Biochemist: The target is an HSP20 family protein from Clostridium. Its sequence is MFSMLPIYSSSLINSKEFFELIWNDVFCEKNIVLSNTLCNFKVDLKETDDSYILQADLPGLKKNEISIEYINNFLLISADRKENFSNSTTLKKERVFGEQKRMFYLDDIDINSLSSNYNLGELTIIIKKKPK

The starting minibinder is NRLRFEPVPREEIRASGRRMNALLLSSGASREELERARERLLFYAGVFAKLARRAAEDDDEELREMFVEFREQFLRGADAIERELAQ

In silico complex, binder last:
């Protein structure tokens, strides 16, 4: 059963940020370690005859900390992991906090068909292609 | 569907492209990883060629020029990887 996440609307992106988000897709498939760490959450993208299916590992987030946008034929997924326990001393820090983004080229989709579900730390997005 | 841009000079895109390619080539990536990155850069060069054409059809010259510059940088990156792999 799928349910809609609230879609967090539009972000401001300068042309340099957009360009660099594309490079993150170039780097991430093989876990290439770079000084740029923007590719922190793992994503599988699948295609069927009539749909695209995306599954992302986003454990421990609230639904309102995840946003999905479709801009210029790109699906943009943003996650904003907030720190908590402010009265604590961090002894080891391996998780990335703050905003993380992934971006995928998807041509000729029916954006009104987009459905999403966030369950057990996994985000699932299904989008139908436009009929030819 | 719209993308909001803060304009940046084209030289900032070029400098970013040079930095990203240098990072990739100095990453210790295997030959297989470099070949896959090259293939992905070529894929995106094709995508932005198409998107530049669509922007021209919409009379959006600023967007068209931006996508052309992106395409040029992805092609330069793919070429640099090809030269590295030819050793």
């Amino acid at each position: 059963m799928f349910s809609m996440l609230p879609i967090y609307s539009s972000s401001l992106i300068n042309s340099k940020e957009f360009f660099e988000l594309i490079w993150n897709d170039v780097f991430c498939e093989k876990n290439i370690v770079l000084s740029n760490t923007l590719c922190n959450f793992k994503v599988d993208l699948k295609e069927t005859d009539d749909s695209y299916i995306l599954q992302a590992d986003l454990p421990g987030l609230k639904k309102n900390e995840i946003s999905i946008e479709y801009i210029n034929n790109f699906l943009l997924i943003s996650a904003d992991r907030k720190e908590n326990f402010s009265n604590s001393t961090t002894l080891k820090k391996e998780r990335v906090f703050g905003e993380q983004k992934r971006m995928f080229y998807l041509d000729d989709i029916d954006i009104n068909s987009l459905s999403s579900n966030y369950n057990l730390g996994e985000l699932t997005i299904i989008i139908k292609k436009k009929p030819k | 569907n719209r993308l909001r841009f803060e304009p940046v000079p084209r030289e900032e895109i070029r400098a970013s492209g040079r930095r990203m390619n240098a990072l990739l080539l100095s990453s210790g990536a295997s030959r297989e990883e470099l070949e896959r990155a090259r293939e992905r850069l070529l894929f995106y060069a094709g995508v932005f060629a198409k998107l530049a054409r669509r922007a021209a059809e919409d009379d959006d010259e600023e967007l068209r020029e931006m996508f052309v510059e992106f395409r040029e940088q992805f092609l330069r990156g793919a070429d640099a990887i090809e030269r590295e792999l030819a050793q």

Where does it sit?

Structural biologist: On a target helix rich in aromatic residues, and on neighbouring strands and loops. All structures and binding outcomes here are computed, not measured. Each variant is built on, and compared with, the best design so far.

Biochemist: Binder I13, in helix 1, touches target S15, K16 and F19. Y44, in helix 2, touches target I22 and V26 and hydrogen-bonds to D25. Do I13L and Y44F affect binding?

Structural biologist: They seem to: predicted binding weakens, so neither stays. L13 retains only target K16, and F44 lacks the hydroxyl for D25. Either loss could matter.

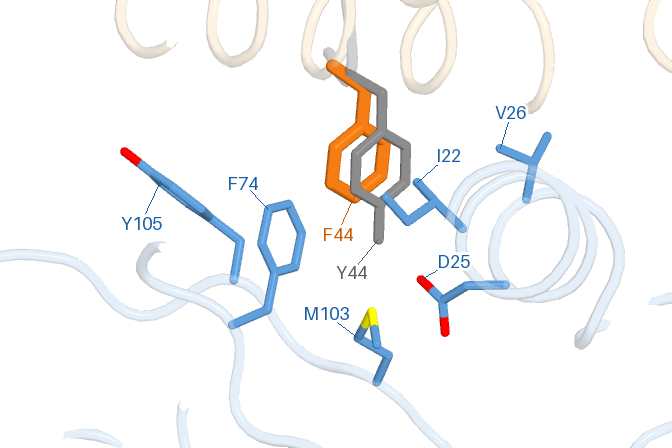
Y44F near target I22, D25 and F74, with the old side chain gray, the new orange and target residues blue. Only one of the repeated predictions is pictured each time, with dashes for its possible hydrogen bonds; the text goes by what most predictions agree on, which may be fewer bonds.

Biochemist: V47, in helix 2, meets target Y105; F70, in helix 3, meets target S15, F18 and F19. Would V47F with F70Y hold more firmly?

Structural biologist: No, less firmly in the model, so both go. F47 adds target F18 and F74, but Y70 keeps only F19. The larger residues may compete for room.

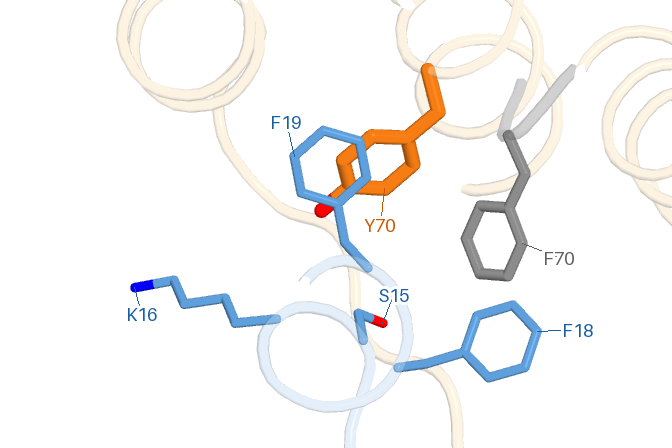
F70Y near target S15, F18 and F19.

Biochemist: F5, on the binder's strand, touches target S15 and F18. R40, in helix 2, contacts target V26 and pairs with E29. Better or worse after F5L and R40K?

Structural biologist: Better, by prediction, and both carry forward. L5 keeps target F18, while K40 forms salt bridges with both D25 and E29. That extra charge pair may help, though neither mutation is isolated.

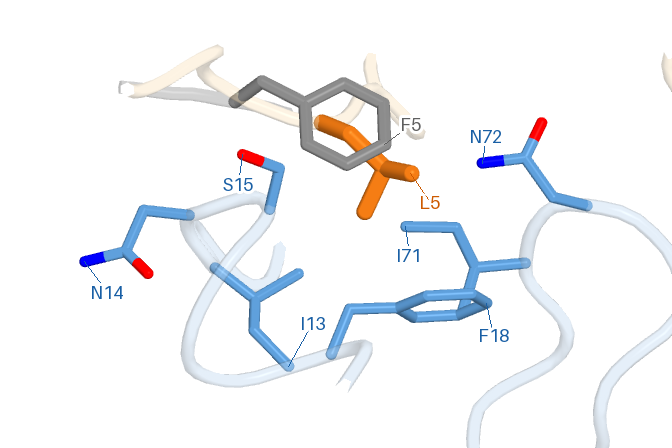
F5L near target S15 and F18.

Biochemist: L5 rests on target F18, and L23, in helix 1, on target L34. Summarise the consequence of L5F with L23E.

Structural biologist: Unaltered predicted binding, so neither is kept. F5 adds target I13 and E23 loses steady contact; the effects may be small or cancel.

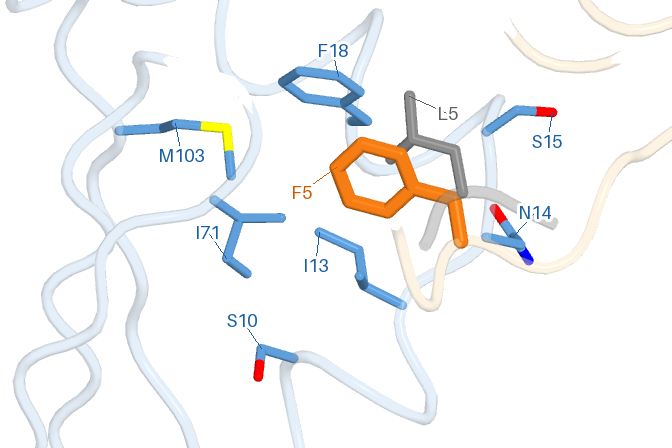
L5F near target I13 and F18.

Biochemist: Loop residue R2 has no steady partner; strand residue E6 pairs its backbone with target I13 and S15. Do R2N and E6I affect binding?

Structural biologist: Not in the prediction, and both are dropped. N2 hydrogen-bonds to target N72. I6 preserves the strand pairing, which needs no particular side-chain charge.

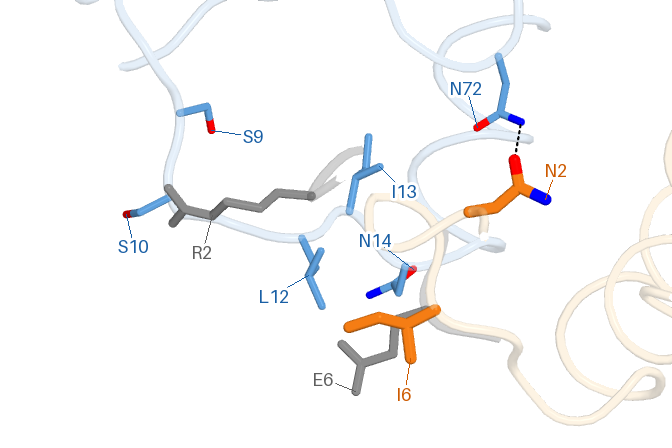
E6I and R2N near target L12, N14 and N72.

Biochemist: Loop residue P7 grazes target S15, and K40 bridges target D25 and E29. Would P7A with K40E grip more firmly?

Structural biologist: No, the modelled grip loosens, so both go. A7 still just grazes, but E40 puts negative charge beside two target carboxylates. Repulsion is the likely cause.

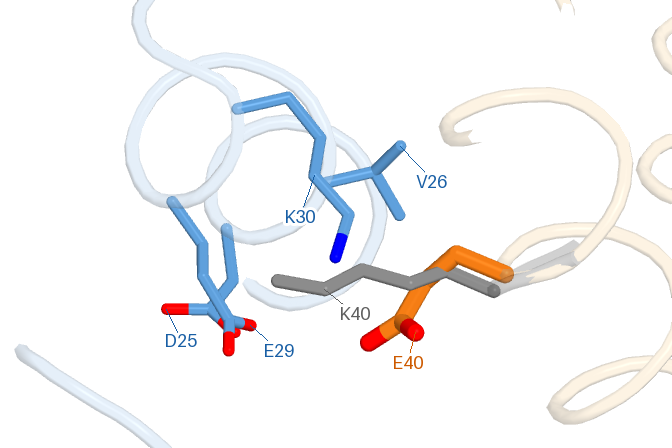
K40E near target D25 and E29.

Biochemist: L51, in helix 2, touches target N73; M66, in helix 3, touches target S15. Better or worse after L51Q and M66Y?

Structural biologist: Neither; predicted binding is similar and nothing is kept. Q51 hydrogen-bonds to target N72's backbone and Y66 retains S15, suggesting these spots accept polar groups.

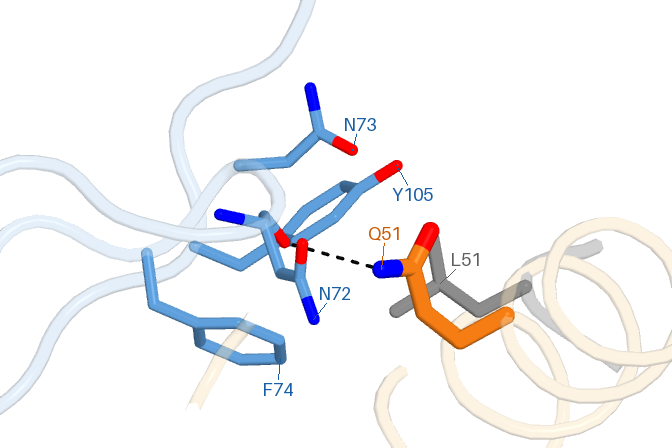
L51Q near target N72 and N73.

Biochemist: R36, in helix 2, pairs with target E29. Binder F74, in helix 3, covers target F19, I22 and W23. What follows from R36N with F74M?

Structural biologist: No predicted change, so neither stays. The salt bridge goes, apparently dispensable. M74 loses target W23 but still offers F19 and I22 a hydrophobic surface.

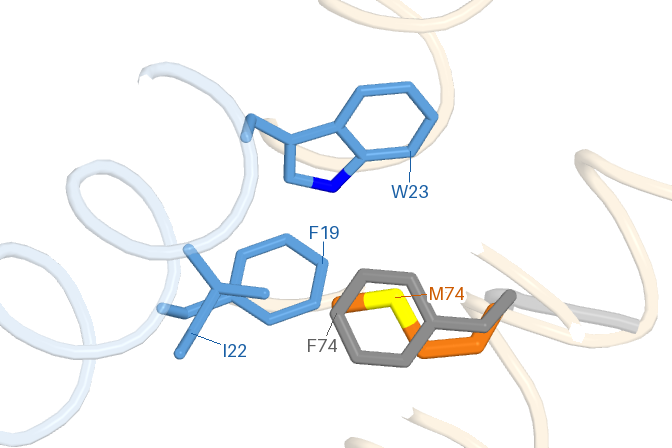
F74M near target F19, I22 and W23.

Biochemist: L5 contacts target F18, and binder I13 contacts target K16 and F19. Do L5N and I13P affect binding?

Structural biologist: Predicted binding weakens, and both are discarded. Each new residue scarcely reaches the target, and a backbone bond from E6 to target S15 disappears. Lost hydrophobic contact is plausible, and proline may disturb helix 1.

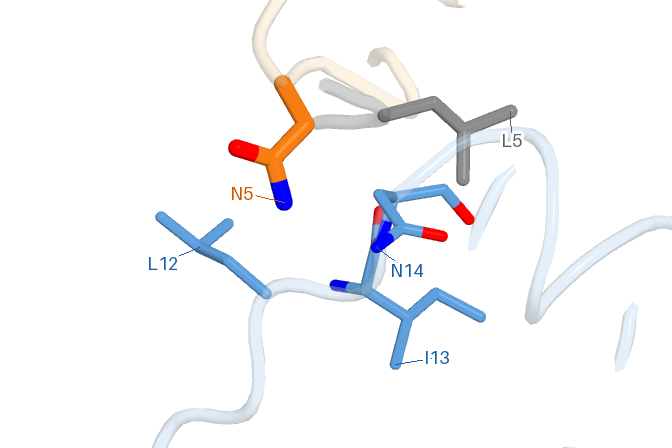
L5N near target L12, I13 and N14, with the old binder laid onto the new pose.

Biochemist: N21, in helix 1, touches target W23, and L51 touches target N73. Would N21Y with L51M hold more firmly?

Structural biologist: No, less firmly as modelled, so both go. Y21 keeps target W23, and M51 moves to N72 and F74. These contacts don't explain the decline.

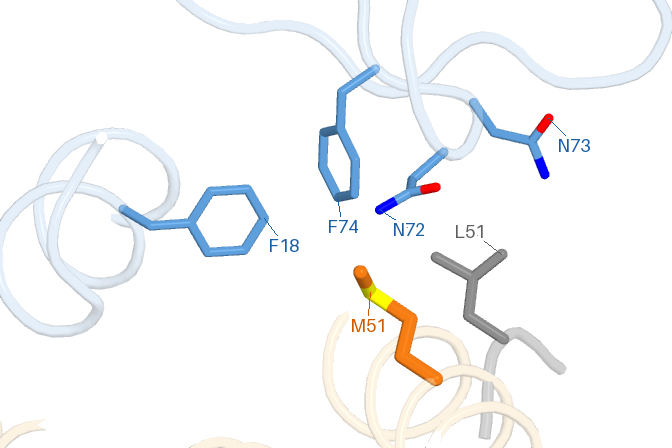
L51M near target N72, N73 and F74.

Biochemist: Loop residue L3 touches target S9 and I71, and L23 touches target L34. Better or worse after L3A and L23H?

Structural biologist: Neither, by prediction, and they aren't kept. H23 retains target L34. A3 makes almost no contact, so that leucine seems to contribute little here.

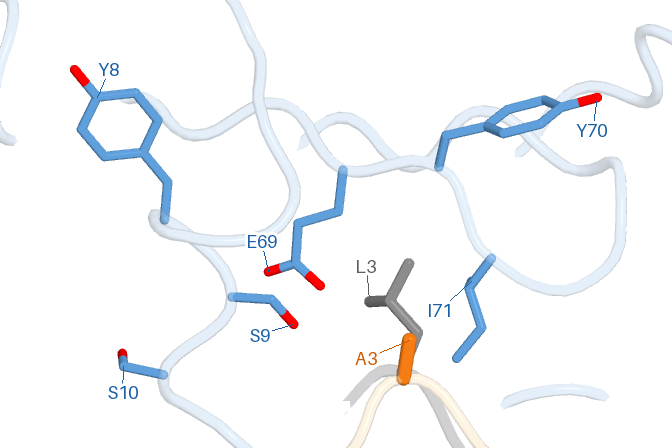
L3A near target S9 and I71.

Biochemist: P7 only brushes target S15, while L23 rests on target L34. Summarise P7F with L23E.

Structural biologist: Enhanced predicted binding; this becomes the best design so far. F7 still only brushes the target and E23 has no steady partner, but L3 gains target S11, L12 and I13. The benefit may be indirect, through the seating of the binder's N-terminal segment. L23E brought no gain alongside L5F, hinting at P7F without isolating it.

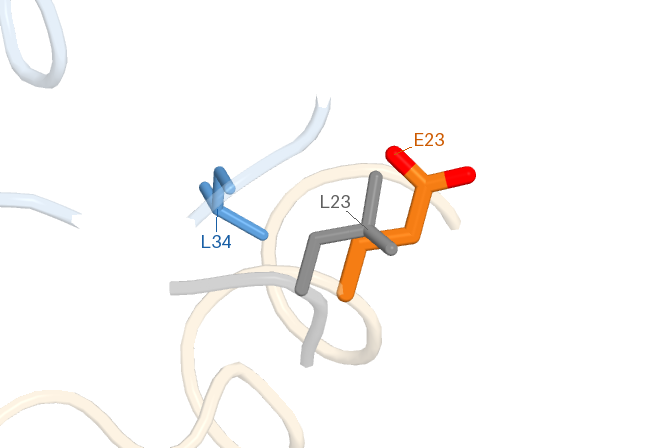
L23E near target L34.

Biochemist: Loop residue V8 touches target N14 and K16; E33, in helix 2, touches target I32. Do V8S and E33F affect binding?

Structural biologist: They aren't predicted to, and neither stays. S8 hydrogen-bonds to target S15 and K16's backbone, while F33 meets F27, E29 and L34. The new contacts may merely replace the old.

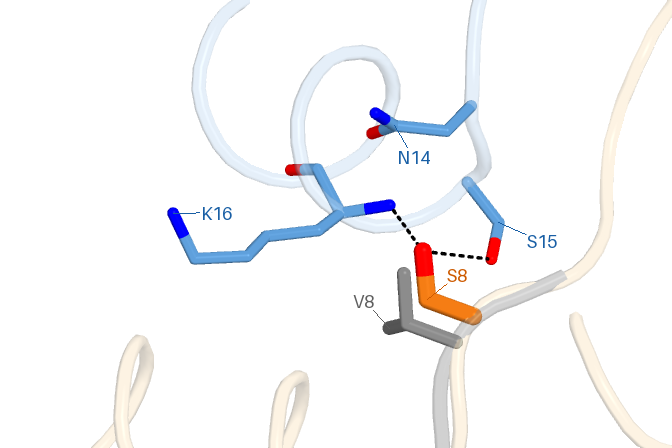
V8S near target N14, S15 and K16.

Biochemist: L3 now touches target S11, L12, I13, E69 and I71, and V47 touches target Y105. Would L3I with V47I hold more firmly?

Structural biologist: No, about as firmly in the model, so we keep neither. I3 retains target I13, E69 and I71, and I47 retains Y105. Similar hydrophobic side chains seem to suffice.

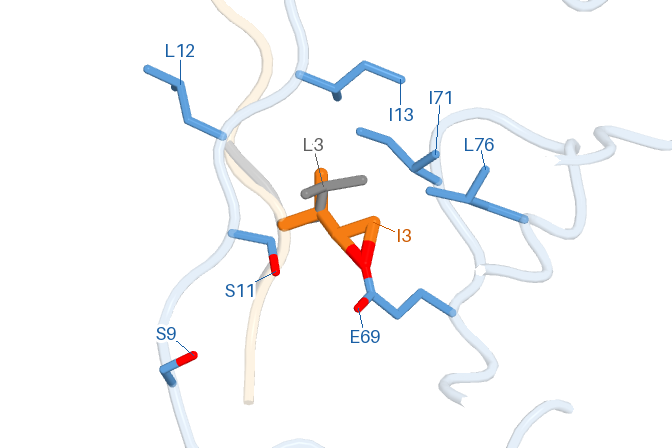
L3I near target I13, E69 and I71.

Biochemist: Binder I13 contacts target K16 and F19. S16, also in helix 1, touches target F19 and hydrogen-bonds to E20. Better or worse after I13E and S16W?

Structural biologist: Far worse, the prediction says, and both go. The pose shifts: E13 leaves target F19 for a hydrogen bond to S15, and W16 loses the bond to E20. Charge and bulk probably suit this patch poorly.

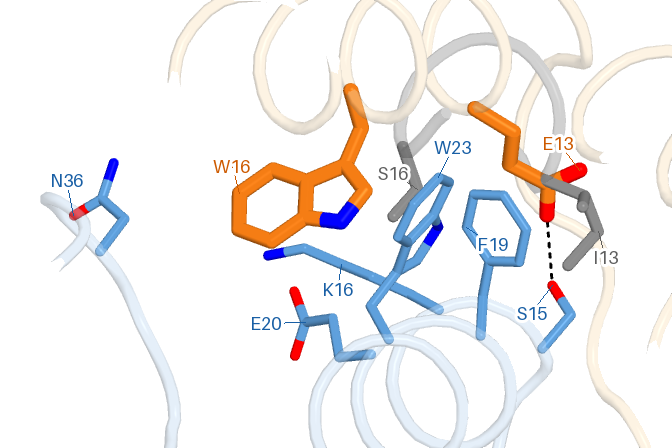
S16W and I13E near target S15, F19 and E20.

Biochemist: E6 pairs with the target's strand, and M20, in helix 1, lies against target E20 and W23. Summarise E6I with M20Y.

Structural biologist: Reduced predicted binding, so neither stays. I6 keeps its contacts and Y20 adds target F27, but R4 loses backbone pairing with target I13. E6I was tolerated earlier, so tyrosine's bulk is the likelier cause.

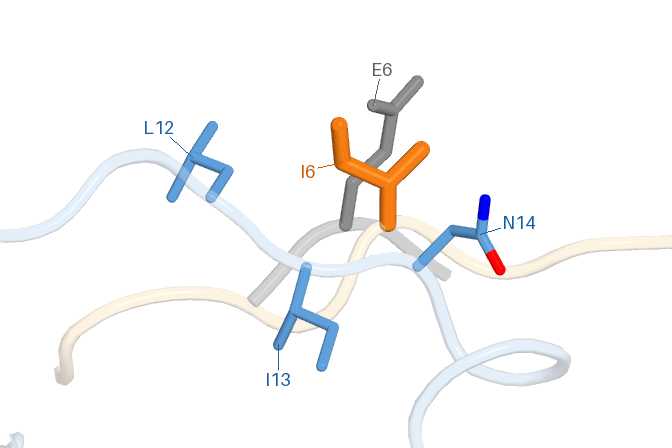
E6I near target L12, I13 and N14.

Biochemist: E6 also touches target L12 and N14, while Y44 touches target I22 and V26 and bonds to D25. Do E6D and Y44F affect binding?

Structural biologist: Apparently not, in the model, and both are dropped. D6 maintains the strand pairing; F44 keeps target I22 and V26 and adds Y105. The hydroxyl looks dispensable, casting suspicion on I13L in the first variant, although the background differs.

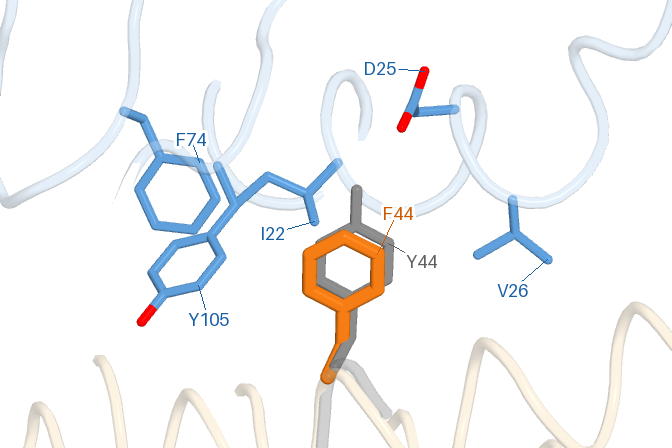
Y44F near target I22, D25 and V26.

Biochemist: M20 touches target E20 and W23; L41, in helix 2, touches target W23 and V26. Would M20N with L41S hold more firmly?

Structural biologist: No, far less firmly by prediction, so both go. The pose shifts, with N20 making no steady contact and S41 hardly any. Small polar residues probably cannot cover target W23's large ring.

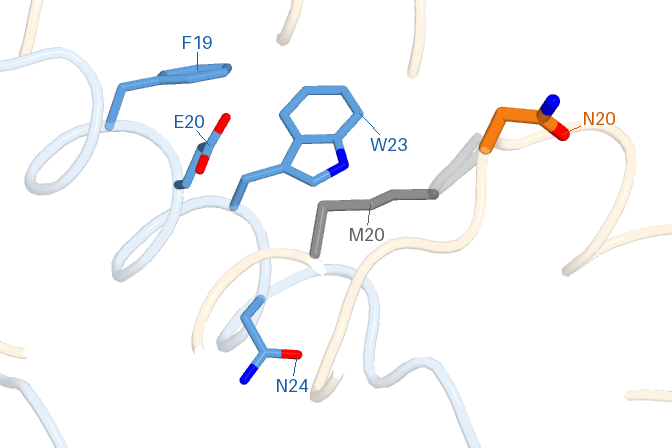
M20N near target E20 and W23.

Biochemist: Binder I13 sits against target K16 and F19, and R54, in helix 2, pairs with target D107. Better or worse after I13F and R54V?

Structural biologist: Much worse, as predicted, and neither stays. F13 keeps its partners and adds target S15, while V54 loses the salt bridge. That loss, or the ring's bulk, could be responsible.

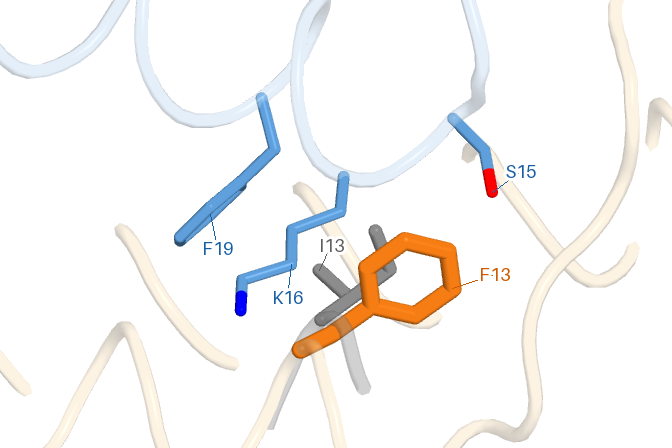
I13F near target S15, K16 and F19.

Biochemist: Which design comes out best?

Structural biologist: The one with F5L, P7F, L23E and R40K, predicted to bind far better than the start: NRLRLEFVPREEIRASGRRMNAELLSSGASREELERAREKLLFYAGVFAKLARRAAEDDDEELREMFVEFREQFLRGADAIERELAQ

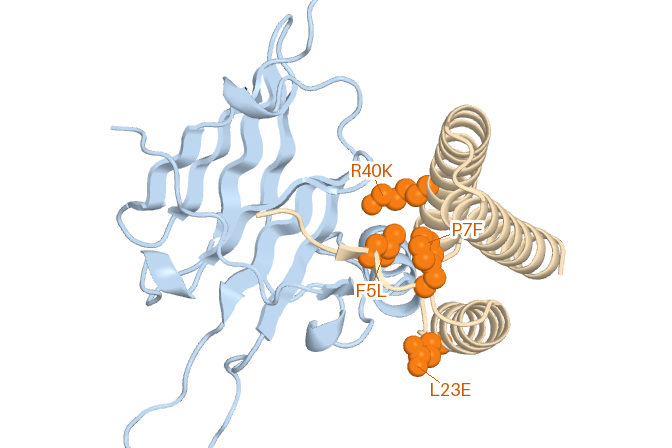
The final complex, with the target pale blue, the binder pale orange and side chains that differ from the start as orange spheres.

Biochemist: So what does this target want?

Structural biologist: The predictions favor hydrophobic cover for target F18, F19, I22, W23 and V26, supplied by binder L5, I13, M20, L41, an aromatic residue at 44, F70, and phenylalanine or methionine at 74. Every variant replacing binder I13 fares worse, though each carries another mutation.

They also favor backbone pairing from binder positions 4 and 6 to the target's strand, with a fairly free choice of side chain at 6. Positive charge suits position 40, near target D25 and E29, and possibly 54, near target D107. F7 with E23 is favored, perhaps indirectly.

They argue against an acid at 40, small polar residues around target W23, and extra bulk against the target's aromatic helix, where more contacts need not mean better predicted binding.